# A minibinder against Bacteroidales DNA primase

The target is DNA primase from Bacteroidales.

Target sequence: MKGGVYRMLTFAIGFPNMAGGYEVRNSFFKGCIAPKDITHIRQQGEPREKCLVFEGFMDYLSFLTLRMKNCPTMPDLDRQDYVILNSTVNVPKAIDVLYPYERIHCMLDNDETGYKATRAIELEYSYRVRDFSHNYRGYSDLNDYLCGRKQEQKNAASQVQEIKQKTGQRAAPRQKKGRGI

Starting binder: MHFAPPIDPNSTRKEAMENAANRLKKEHPELYKKYIVKLNLKLIDKKDFKTAIDALKAKEKVGMKQEGYIVNKEQ

All structures and binding effects here are a prediction model's presumably reasonable guesses, not measurements.

## The binder's strand and the loops around helix 3

Target engagement by the Y69->V variant is predicted to stay about the same, so the starting design remains the current lead. In the binder's strand, Y69 makes a backbone hydrogen bond with target G14 and rests against G14 and Y22. Valine keeps that bond and the Y22 contact, suggesting the aromatic ring is dispensable.

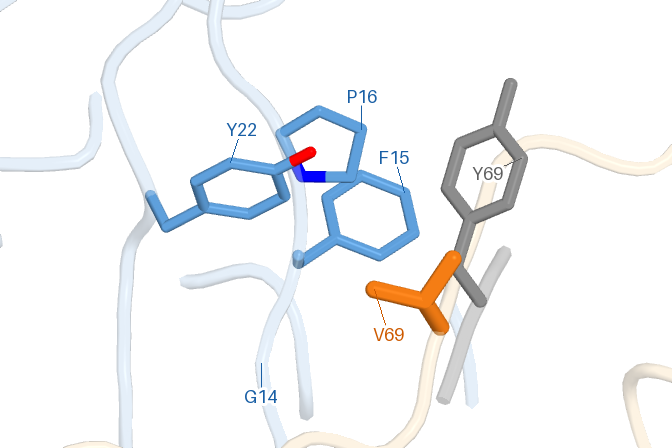
Y69->V beside target G14, F15, P16 and Y22, with the old side chain gray, the new one orange and target residues blue. Only one of the repeated predictions is pictured each time, with dashes for its possible hydrogen bonds; the text counts only contacts that most of the models share.

The predicted effect of M64->H on binding is a large reduction. This loop methionine lies against target L77 and D78, whereas the histidine variant cannot be placed reliably. A flexible, greasy chain probably suits the leucine better than a polar ring does.

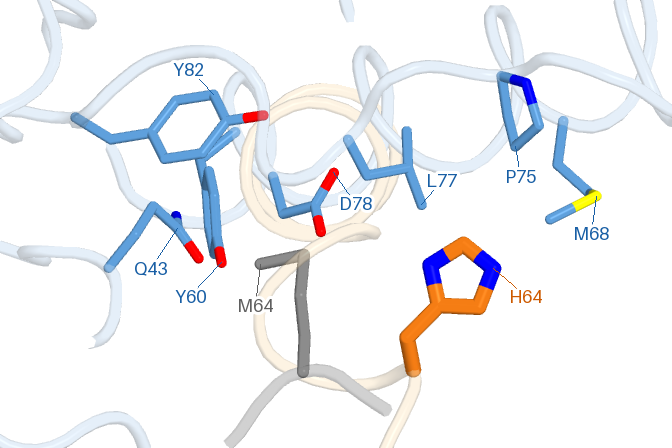
M64->H, overlaid on the earlier pose, near target M68, P75, L77 and D78.

Modelled binding by the L43->D variant far surpasses that of the current lead, and the swap is carried forward. The loop leucine touches target F11 and F28 and makes a backbone hydrogen bond with S27. Aspartate gives up F28, keeps the rest and adds a hydrogen bond to the F11 backbone. Elsewhere, binder A20 and A21 reach target F11 and binder Y35 reaches target R7, while binder N40 and A52 lose contacts. The gain may reflect both the new polar partner and this wider resettling.

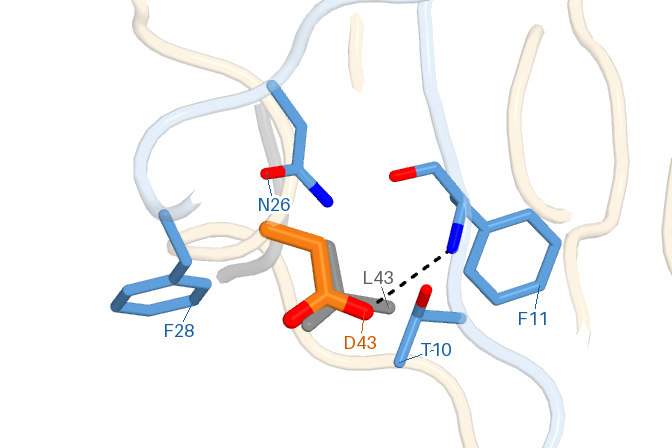
L43->D among target T10, F11, N26 and F28.

## Helix 3 against the target's helices

T51->L is expected to weaken binding greatly. In helix 3, the threonine nestles among target M58, L61, S62 and L146, with a backbone hydrogen bond to T65. Leucine touches the same residues but loses that bond, and binder I36 loses its hold on target Y6 and R7. Although the site is largely hydrophobic, it may have no room for a longer side chain unless the binder adjusts.

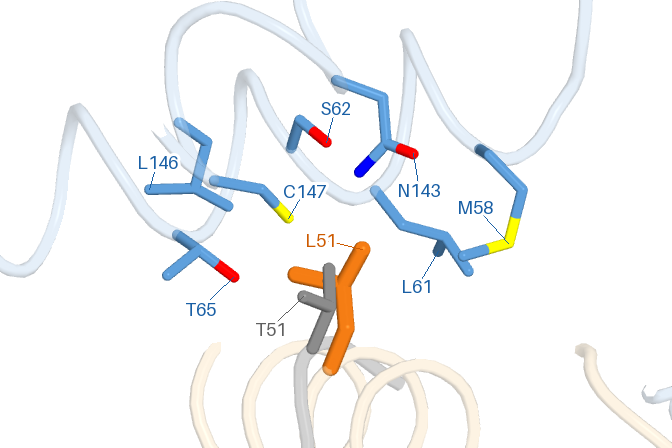
T51->L surrounded by target M58, L61, S62, T65 and L146.

Computed engagement falls sharply in the K59->I variant. Both side chains touch target L64 from helix 3, so the local contact does not explain the drop. Farther along, binder Q66 replaces E67 against target F15, and binder Y69 stops packing against target G14.

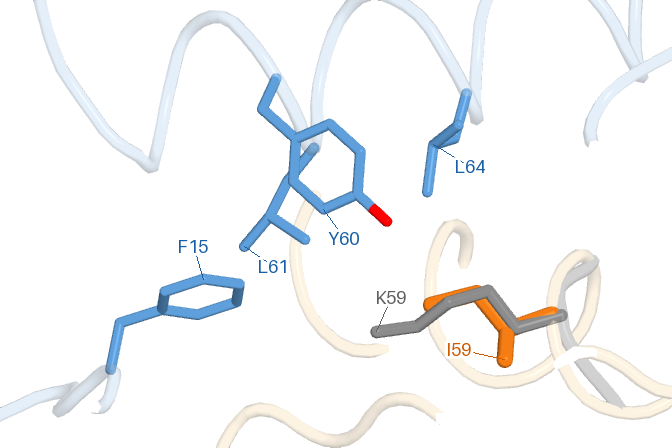
K59->I near target F15, Y60, L61 and L64.

Judged against the current lead, A58->E brings a large reduction in predicted binding. The helix 3 alanine sits against target M68, and with glutamate no dependable bound arrangement emerges. A longer, charged side chain is plausibly hard to fit into this close nonpolar contact.

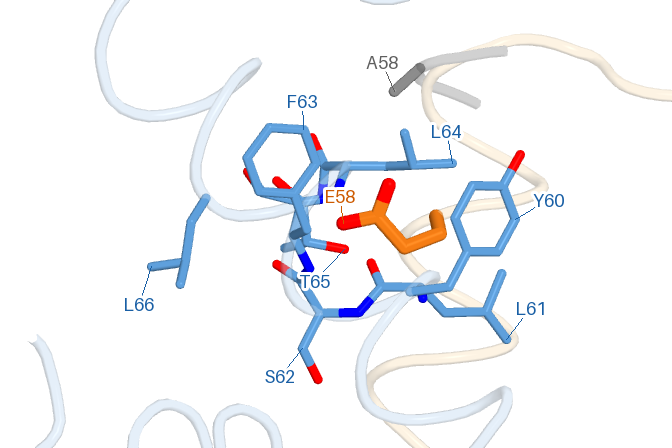
A58->E, overlaid on the earlier pose, with target residues Y60 through L66.

## The loop along target Y6 to F11, and the helix face

Predicted binding by the L39->F variant resembles that of the current lead, which stays in place. The loop leucine only grazes target F11, while phenylalanine packs against it. However, binder D43 loses both its packing and its hydrogen bond to F11, so one interaction may simply be traded for another.

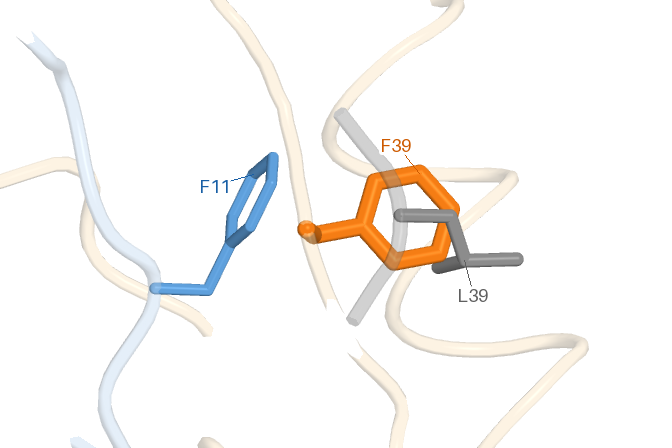
L39->F next to target F11.

In the model, A58->F weakens binding severely. Alanine's contact with target M68 gives way to a complex too uncertain to interpret. Phenylalanine is uncharged and hydrophobic, so size looks like the problem it shares with glutamate.

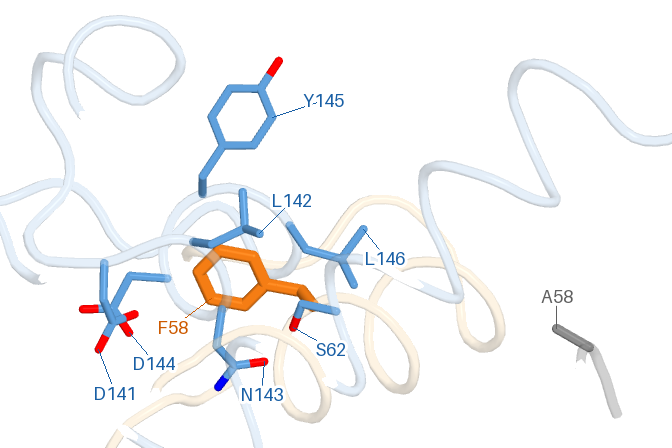
A58->F, overlaid on the earlier pose, with target S62 and D141 through L146.

Engagement by the Y35->Q variant is predicted to drop steeply. The loop tyrosine lies against target R7 and L9. With glutamine the binder shifts, and the residue instead hydrogen bonds to target Y60 and touches L61 and L64. Binder M17 and A21 leave target F11, and binder I36 leaves target Y6. The broad aromatic ring probably helps hold this loop in position.

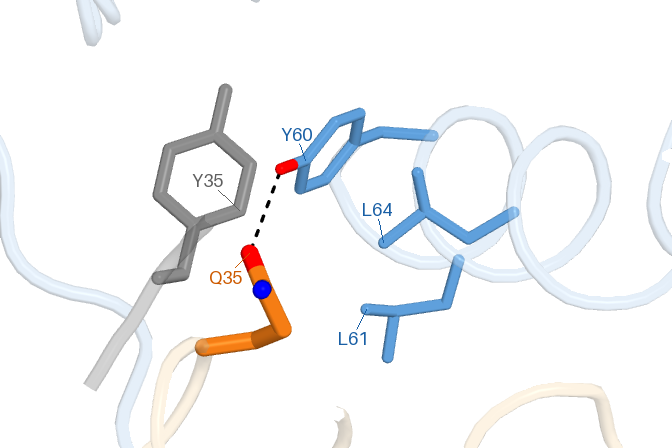
Y35->Q near target Y60, L61 and L64, with the old binder overlaid on the new pose.

The computed effect of D43->G is a large loss of binding. Aspartate bonds to the backbones of target F11 and S27, but glycine makes no consistent contact and the binder sits differently. Both leucine and aspartate maintain the S27 backbone bond, so glycine may leave the loop too flexible as well as removing its side-chain contacts.

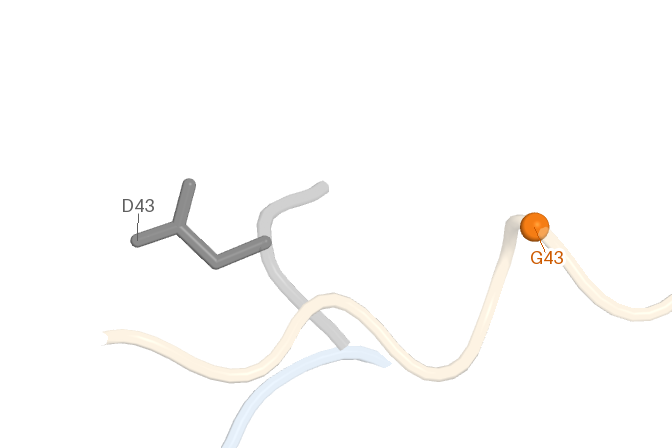
D43->G, with the old binder overlaid on the new pose and no target residue close enough to draw.

Expected binding by the I36->L variant is close to that of the current lead, and isoleucine stays. Either loop residue touches target Y6 and M8 and pairs its backbone with R7 and L9. The position of the side-chain branch seems to matter little.

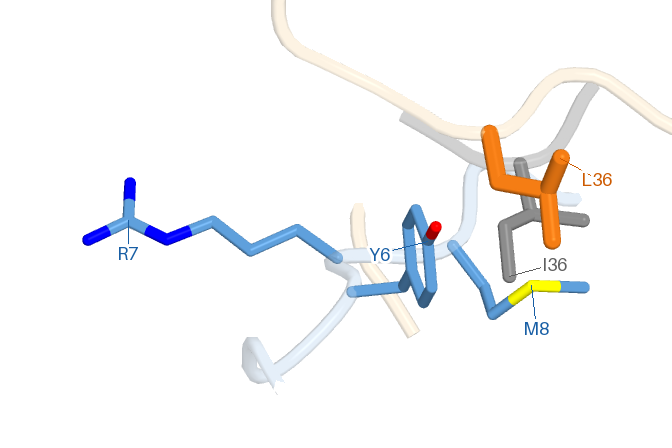
I36->L alongside target Y6, R7 and M8.

## The strand's end and the middle of helix 3

K73->R leaves predicted binding about where it is and is not kept. Both strand residues hydrogen bond to target T10 through their backbone and lean on F29. Exchanging one long, positive side chain for another apparently preserves what the site uses.

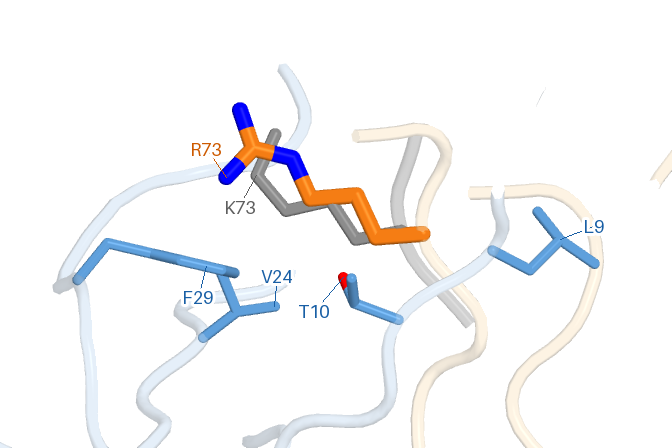
K73->R near target L9, T10, V24 and F29.

Modelled engagement wanes greatly with A58->Y. Where alanine meets target M68, tyrosine yields no trustworthy placement of the binder. Together with glutamate and phenylalanine, this suggests that the helix approaches too closely here for a large side chain.

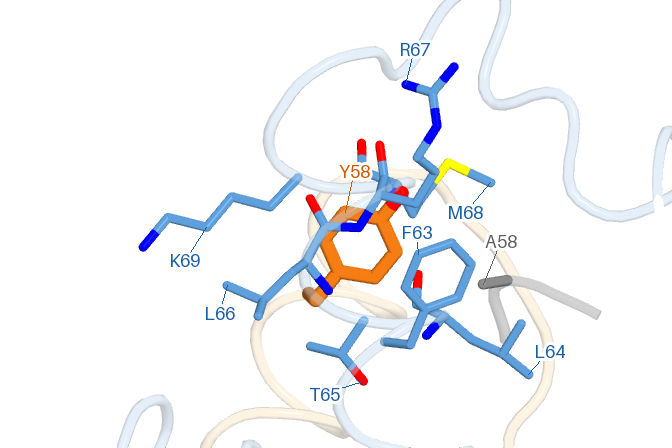
A58->Y, overlaid on the earlier pose, with target residues F63 through K69.

The predicted effect of N72->L is an improvement, and this variant, which retains D43, becomes the current lead. Asparagine and leucine both contact target L9 and F11 from the strand, but leucine is probably the better match for these nonpolar neighbours. Binder K73 also gains a contact with target I33, while binder A20 and A21 lose theirs with F11.

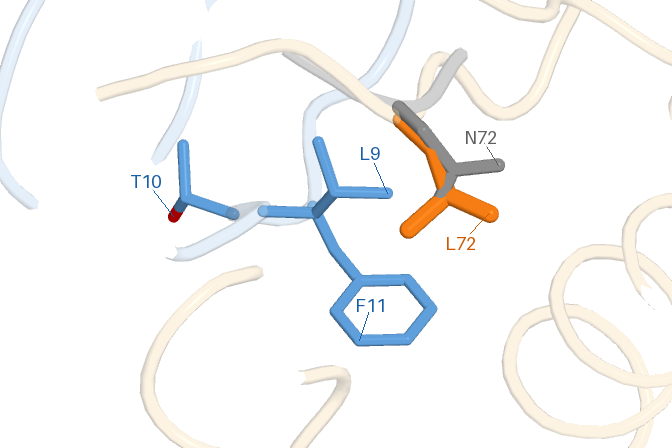
N72->L against target L9, T10 and F11.

Computed binding by the D54->N variant trails far behind the current lead. The helix 3 aspartate touches target T65, whereas asparagine finds no stable contact and the binder adopts another pose. Their similar shapes point to a role for the charge, but D54 shows no salt bridge to the target, so the contacts leave the cause open.

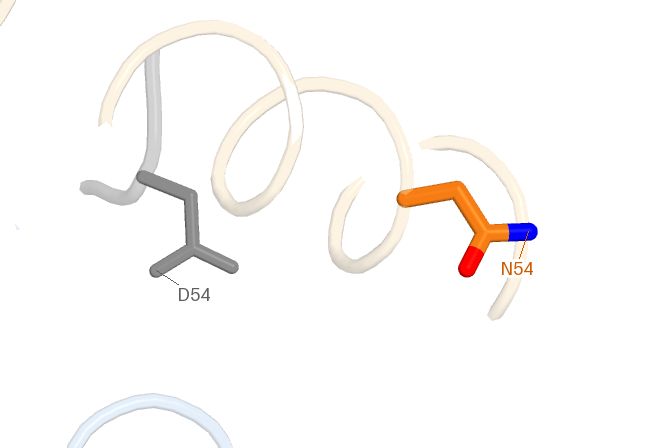
D54->N, with the old binder overlaid on the new pose and no target residue within drawing range.

## The interface as a whole

The best design is L43->D/N72->L, with a confidently modelled interface and far better predicted binding than the start.

Final binder: MHFAPPIDPNSTRKEAMENAANRLKKEHPELYKKYIVKLNLKDIDKKDFKTAIDALKAKEKVGMKQEGYIVLKEQ

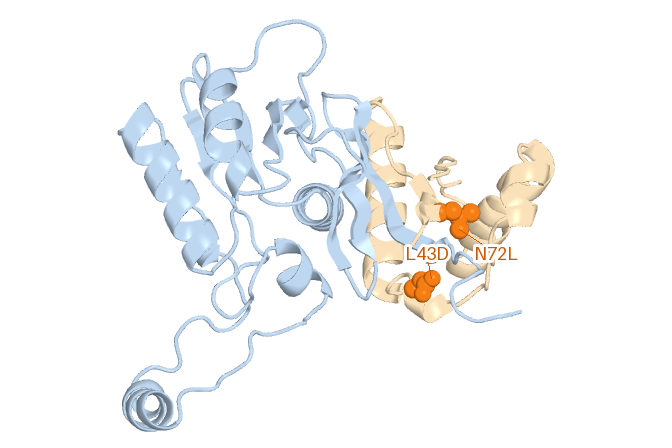
The final complex, with the target pale blue, the binder pale orange and the side chains of L43->D/N72->L as orange spheres.

The predictions favor a binder that pairs its backbone with the target's stretch from R7 to G14, using I36, Y69, V71, K73 and Q75. Side chains there have some freedom: leucine at 36, valine at 69 and arginine at 73 are each tolerated. Around target L9 and F11, the preferred binder residues are hydrophobic leucine at 72, aromatic tyrosine at 35 and aspartate at 43, which in the final model hydrogen bonds to target T10, F11 and S27.

On helix 3, they favor compact residues, threonine at 51 and alanine at 58, along with the charged D54 and K59. Binder D48 forms salt bridges with target R25 and R149, though no swap tests it. Just past the helix, methionine at 64 suits target L77. The changes to avoid are extra bulk at binder positions 51 and 58, glycine at 43, glutamine at 35, histidine at 64, and the charge-removing swaps D54->N and K59->I.